Q: What is the target?

A: It is an archaeal Roadblock/LC7 domain-containing protein, or possibly one domain of it. The site combines an exposed strand edge with a neighbouring helix and the largely hydrophobic surface between them.

Q: Here is the target sequence: MEEFVVSDLCESKDIDSVALLDEDGFVRAIEPNQEKNHHLMSQLGNSLNNSNEFESTTLITDKHIILVQKLTSNYTLIAFCLAKCNLGAIRHQISVATDRLNAYLKASSR

And here is the starting design, a 66-residue minibinder: NKPKFVVILVSPNPEKYPSEETVERAVRLARELAEILEENGLGRLPVAPIRVKKDKGTVTFEVIPQ

Modelled complex:
Amino acid sequence: MEEFVVSDLCESKDIDSVALLDEDGFVRAIEPNQEKNHHLMSQLGNSLNNSNEFESTTLITDKHIILVQKLTSNYTLIAFCLAKCNLGAIRHQISVATDRLNAYLKASSR
Amino acid sequence: NKPKFVVILVSPNPEKYPSEETVERAVRLARELAEILEENGLGRLPVAPIRVKKDKGTVTFEVIPQ
């Protein structure tokens, strides 16, 4: 489920990379699965774990919009999107993915 | 006067204004994330004044170009 949702999100033409991080900031699923992407997402996870009170974080740069969504069980979904993307459509895709992951994580935590 | 680098952080309580401690943590997180992005060639935080906006459930950290 985790890998499927991450891969499905990354198939969007305006989403460059997606990662799912566990409660300790370790990568559970990542697309593209490359060492540089792993390193980047792990760095982000370390900082995000230190500030776990925020439900979502949006970073807007000249090149990317980075969407960070906290999930149940303190997991984190991170998506790198093109700065020129249709943000409304992308936020909807993230919301759907969040709902799917949260349902899966709640079922798995029993 | 268009911001060039924007960080939007949402607290778990959308009905309350963030405390000053929450704002300070939000600013610290924004700087840490920006540094990581810059180290990886994914954006830059320009040397510019920073505006911190507070609203119910939201802290926004904006870099204002000079």

How do they fit together?

A: All structures and binding effects here are computed predictions, not measurements. The binder's first strand pairs with the target's, with V6, I8 and V10 making backbone hydrogen bonds to target I60, T58, S56 and E55. The binder's helix lays L29, L33, I36 and L37 against the target's hydrophobic surface, while binder R25 forms a salt bridge with target E53.

Q: Is predicted binding lost with F to L at position 5?

A: No, it is predicted to be preserved. In the binder's first strand, F5 rests against target I60 and T61. The smaller leucine only grazes them, and binder V6 stops packing against I60, at little apparent cost. The starting sequence remains the working design.

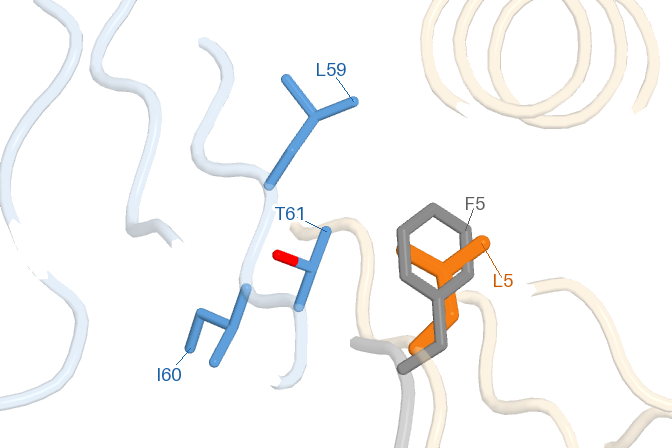
F to L at position 5 near target L59, I60 and T61, with the old side chain gray, the new one orange and target residues blue. Here and below, any dashes link polar atoms that lie close in one sampled model; the text counts only contacts that most of the models share.

Q: Does I to Y at position 36 make the binder bind better in the model?

A: No, predicted binding stays about the same. On the binder's helix, I36 contacts target Q43 and L44. Tyrosine keeps both, reaches target L40 and hydrogen-bonds to its backbone, while binder I8 gains packing on target T58. However, binder L33, L37 and L42 lose contact with target L48, F80 and L40 respectively, so gains and losses may cancel. The edit is not kept.

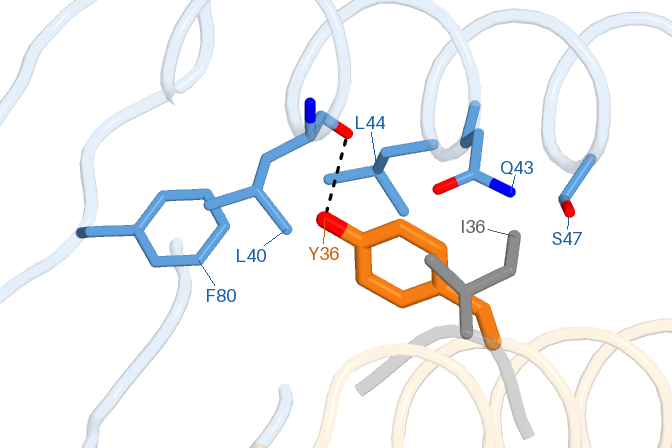
I to Y at position 36, with target L40, Q43, L44, S47 and F80.

Q: Is V to T at position 10 a predicted gain-of-affinity edit?

A: Yes, computed affinity improves. Both residues make the same backbone hydrogen bonds to target E55 and S56, so the contacts do not explain the gain. Threonine resembles valine in shape but carries a hydroxyl, which may suit this polar end of the target's strand. T10 enters the working design.

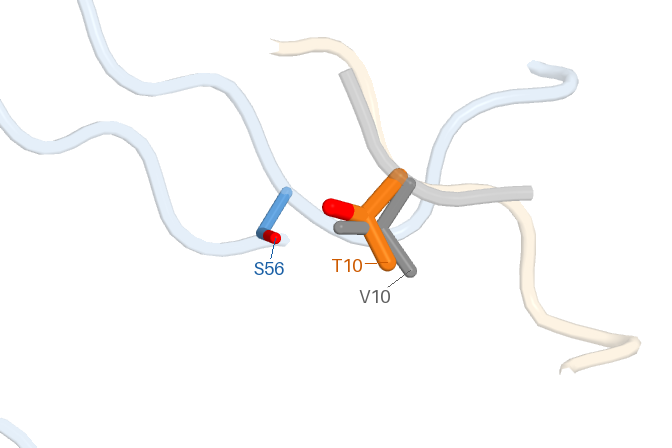
V to T at position 10, beside target S56.

Q: Is predicted binding lost with T to N at position 10 plus E to K at position 38?

A: No, the model shows a gain. N10 keeps the backbone pairing and adds a hydrogen bond to target S56, although binder P12 loses its packing against target E55. Position 38, on the binder's helix, has no lasting target contact with either charge. The new bond is a plausible contributor, but neither edit is tested alone. Both are carried forward.

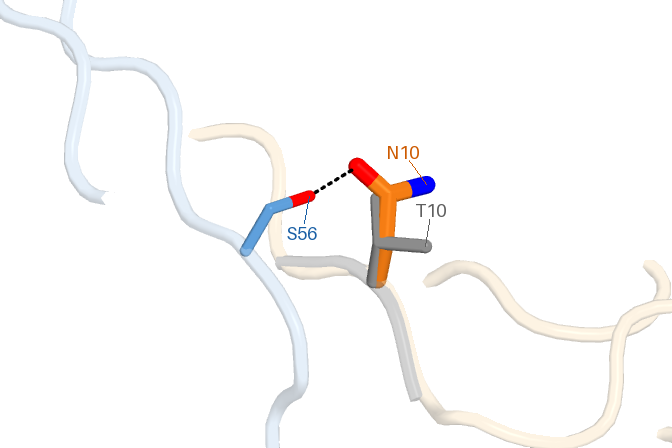
T to N at position 10, beside target S56.

Q: Does K to G at position 4 improve modelled binding?

A: No, the variant is predicted to bind far worse. Binder K4 only brushes target I60, T61 and D62, and glycine makes no consistent contact. That seems too little to explain such a drop. Glycine's flexibility may loosen the start of the pairing strand. K4 stays.

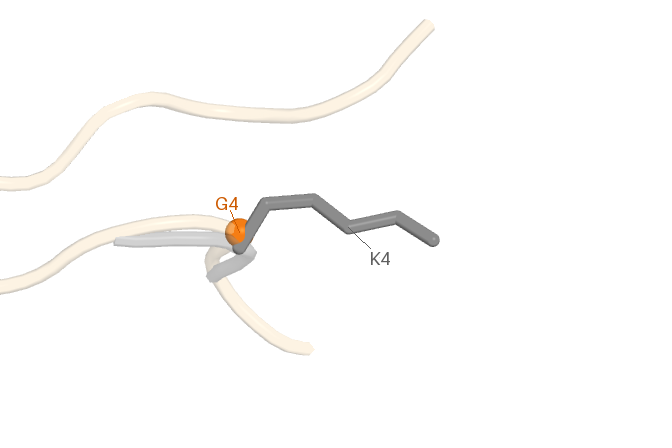
K to G at position 4, with no target residue near enough to draw.

Q: Is K to G at position 4 together with F to L at position 5 expected to raise affinity?

A: No, predicted affinity falls sharply. G4 skims target I60 and T61, and L5 has only light contact where F5 packs against target L59 and T61. Binder L29 and L37 also lose target S51 and F80 respectively. Since glycine alone causes a large drop, it is the likelier cause. Neither edit is kept.

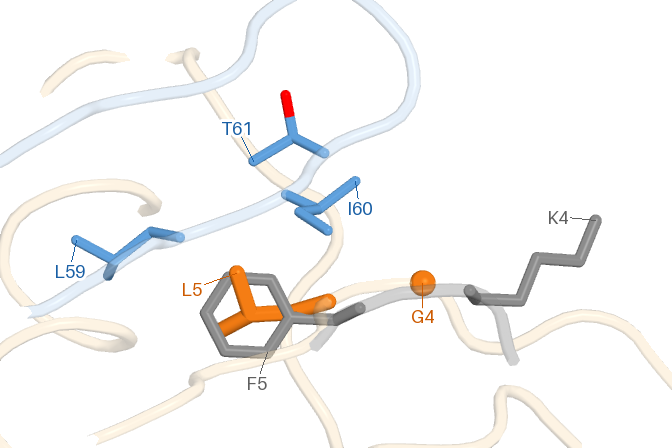
K to G at position 4 and F to L at position 5, with target L59, I60 and T61.

Q: Is predicted binding lost with G to V at position 43?

A: No, the model shows a large gain. In the loop after the binder's helix, G43 has no lasting target contact, whereas valine packs against target T61. Binder L37 loses target F80, but the added nonpolar contact, perhaps helped by a stiffer loop, appears to outweigh that. V43 joins the working design.

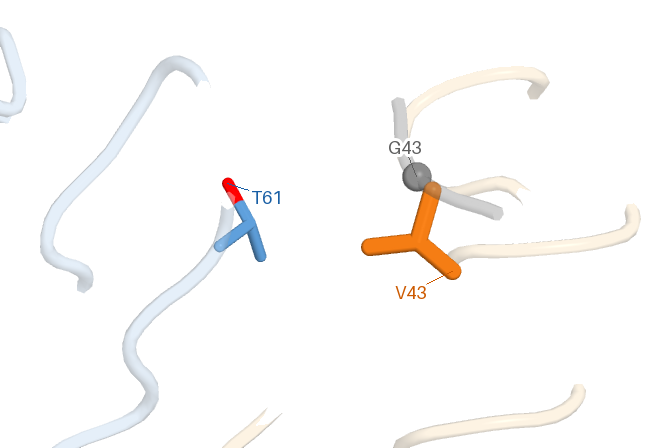
G to V at position 43, beside target T61.

Q: Does N to I at position 40 make the modelled binder bind better?

A: No, it is predicted to bind worse. At the end of the binder's helix, N40 lies against target L40 and hydrogen-bonds to target Q43. Isoleucine keeps the packing, but its side chain cannot form that bond, and binder L42 loses contact with target L40. Either loss could contribute. N40 stays.

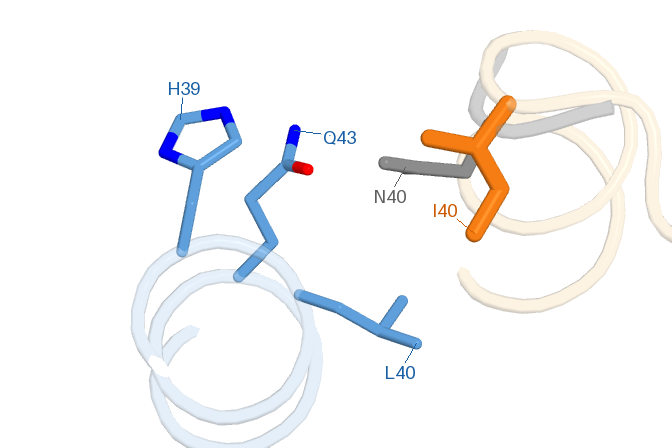
N to I at position 40, with target H39, L40 and Q43.

Q: Are K to P at position 56 and T to V at position 58 a predicted gain-of-affinity pair?

A: No, computed affinity is essentially unchanged. These positions lie in a binder loop and its third strand, and neither engages the target steadily before or after, which fits the outcome. The pair is left out.

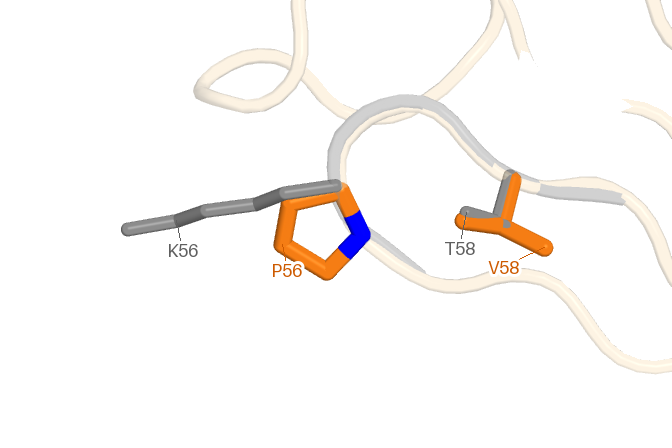
K to P at position 56 and T to V at position 58, with no target residue near enough to draw.

Q: Is predicted binding lost with L to K at position 33?

A: Yes, it declines in the model. L33, on the binder's helix, nestles against target L48 and L59. Lysine keeps L59 and hydrogen-bonds to the backbone of target L44, but gives up L48. Binder L29 also loses L48 and binder L9 loses target T57, though binder T22 gains packing on target E53. Placing a charge among leucines probably costs more than the new bond repays. L33 stays.

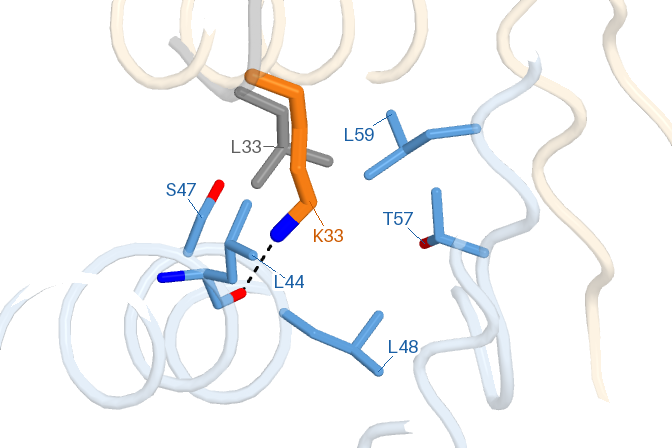
L to K at position 33, with target L44, S47, L48, T57 and L59.

Q: Does F to L at position 5 improve modelled binding in the current working design?

A: No, predicted binding stays about the same. Packing against target L59 and T61 gives way to glancing contact with I60 and T61. Binder I8 gains a backbone hydrogen bond to target T57 and packing on T58, and binder L37 reaches target L59. Meanwhile, binder L9 loses target T57, and binder L29 loses target L48 and S51. These shifts seem to balance, and F5 is retained.

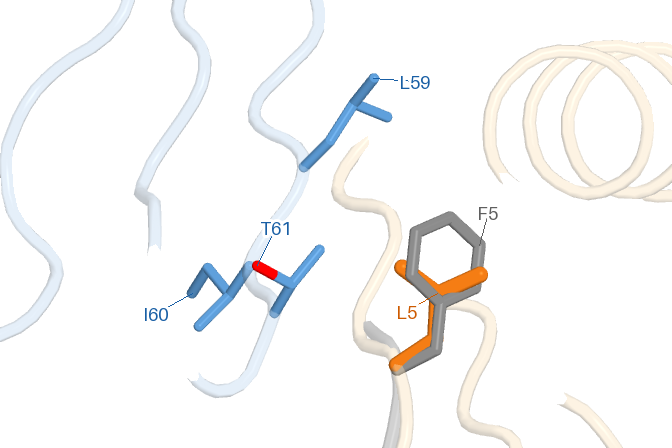
F to L at position 5, with target L59, I60 and T61.

Q: Is V to I at position 6 a predicted gain-of-affinity edit?

A: No, computed affinity is about level. Both residues pair with the backbone of target I60 and pack against it. Both are branched, strand-friendly side chains, and the extra carbon finds no new partner. V6 stays.

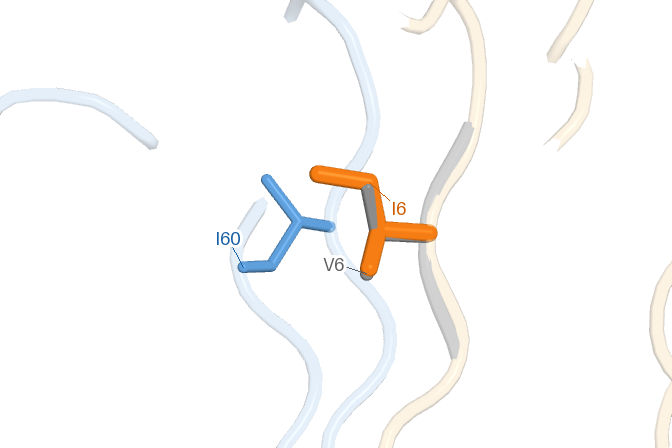
V to I at position 6, beside target I60.

Q: Is predicted binding lost with D to K at position 55?

A: No, it is preserved in the model. This position in the binder's second strand has no persistent target contact with either residue, probably explaining why reversing its charge matters little. The edit is not adopted.

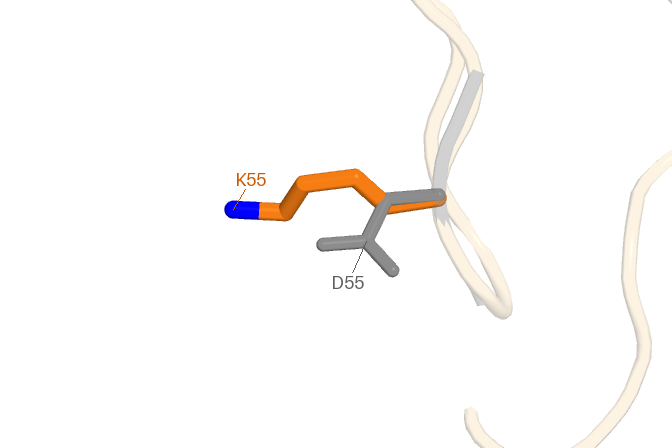
D to K at position 55, with no target residue near enough to draw.

Q: Does I to V at position 8 make the binder bind better in the model?

A: No, predicted binding is much the same. Binder position 8 holds target T58 through backbone hydrogen bonding, which the shorter valine maintains equally well. The working design keeps I8.

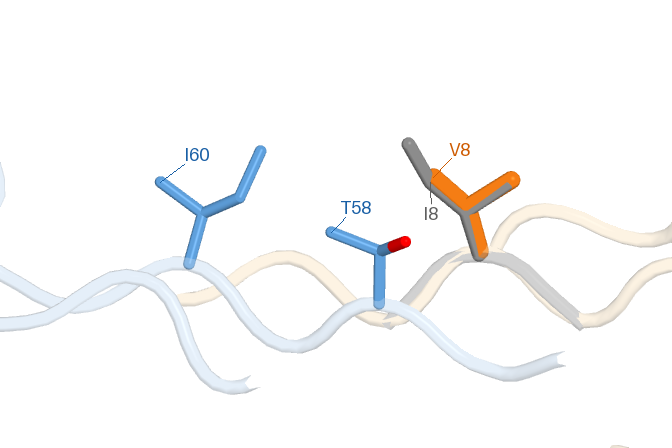
I to V at position 8, with target T58 and I60.

Q: Are S to A at position 11 and V to I at position 59 expected to raise affinity together?

A: No, predicted affinity hardly moves. In the loop after the binder's first strand, S11 grazes target E53, F54 and E55, and alanine grazes only the latter two. In the binder's third strand, I59 just reaches target F54, where V59 has no regular contact. Such marginal contacts seem to matter little, and neither edit is kept.

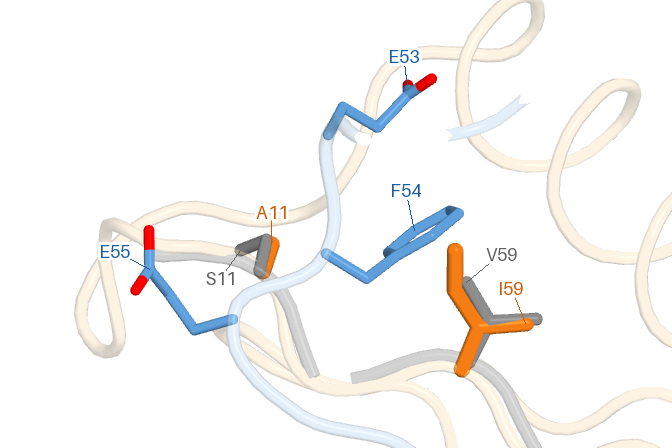
S to A at position 11 and V to I at position 59, with target E53, F54 and E55.

Q: Is predicted binding lost with N to Y at position 40?

A: No, it holds in the model. Like asparagine, tyrosine packs against target L40 and hydrogen-bonds to target Q43. It also lies against target K36, H39 and Q43 and bonds to the L40 backbone, while binder L37 regains target F80. The contrast with isoleucine suggests that hydrogen bonding matters here, while extra contact brings no clear benefit. N40 stays.

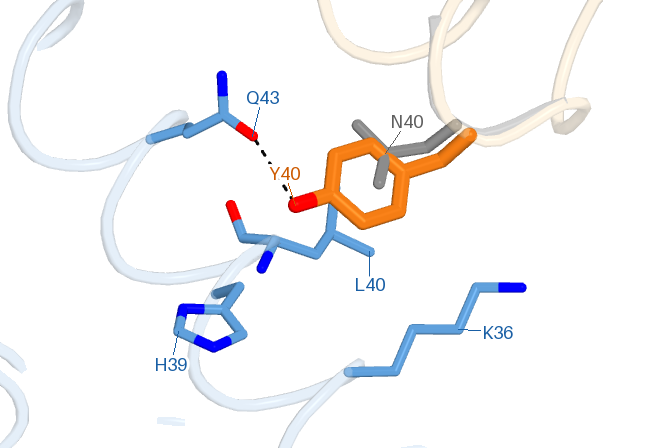
N to Y at position 40, with target K36, H39, L40 and Q43.

Q: Does V to I at position 6 combined with D to K at position 55 improve modelled binding?

A: No, predicted binding stays about the same, as with each edit alone. I6 keeps valine's backbone pairing and packing with target I60, and binder position 55 still makes no sustained target contact. Neither is carried forward.

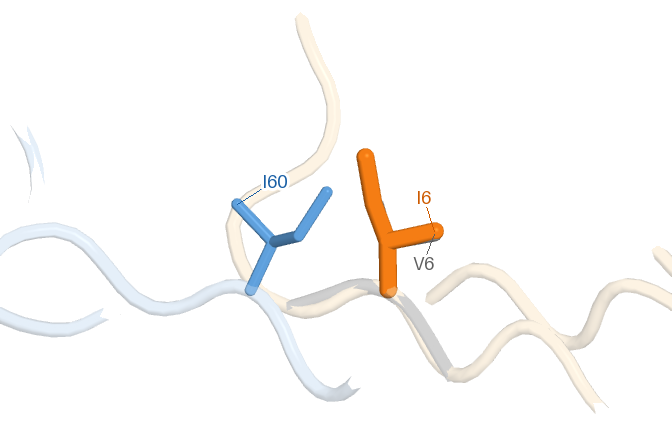
V to I at position 6, beside target I60.

Q: Which design is best overall?

A: It is the working design with V to N at position 10, E to K at position 38 and G to V at position 43. It is predicted to bind far better than the start, with a confidently modelled interface.

Its sequence is: NKPKFVVILNSPNPEKYPSEETVERAVRLARELAEILKENGLVRLPVAPIRVKKDKGTVTFEVIPQ

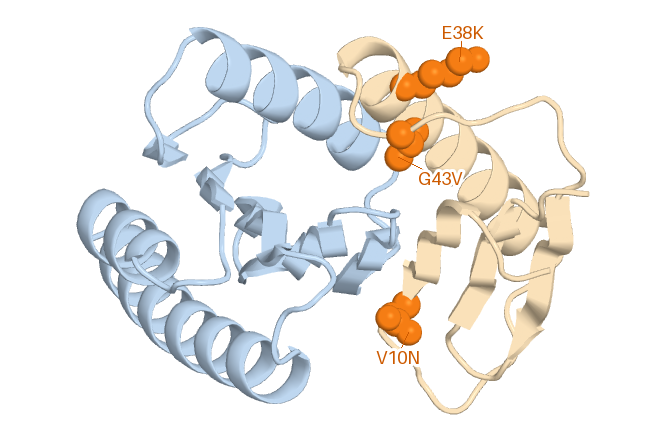
The whole final complex, with the target pale blue, the binder pale orange and side chains that differ from the start as orange spheres.

Q: What does this target want from a binder?

A: The predictions favor a strand that pairs with the target's edge through binder positions 6, 8 and 10. Valine or isoleucine serves at 6 and 8, while a small polar residue suits 10, beside target S56. Binder F5, V7 and L9 add nonpolar packing along that strand, with leucine tolerated at 5.

On the helix, the modelled interface rests on hydrophobic A26, L29, L33, I36 and L37, covering target F54, L48, L59, L44 and I66. Polar partners line the rim: binder T22 and R25 meet target E53, and binder E32 meets target S47. Of all these, only 33 and 36 are tested by edits. Position 40 appears to need a side chain that can hydrogen-bond to target Q43. In the following loop, L42 covers target L40 and F80, and valine is strongly favored over glycine at 43, against target T61.

The predictions argue against glycine at binder position 4, lysine in the hydrophobic patch at 33, and isoleucine at 40. They show little to gain from extra bulk at 36 or 40, or from the edits at 55, 56 and 58, away from the interface.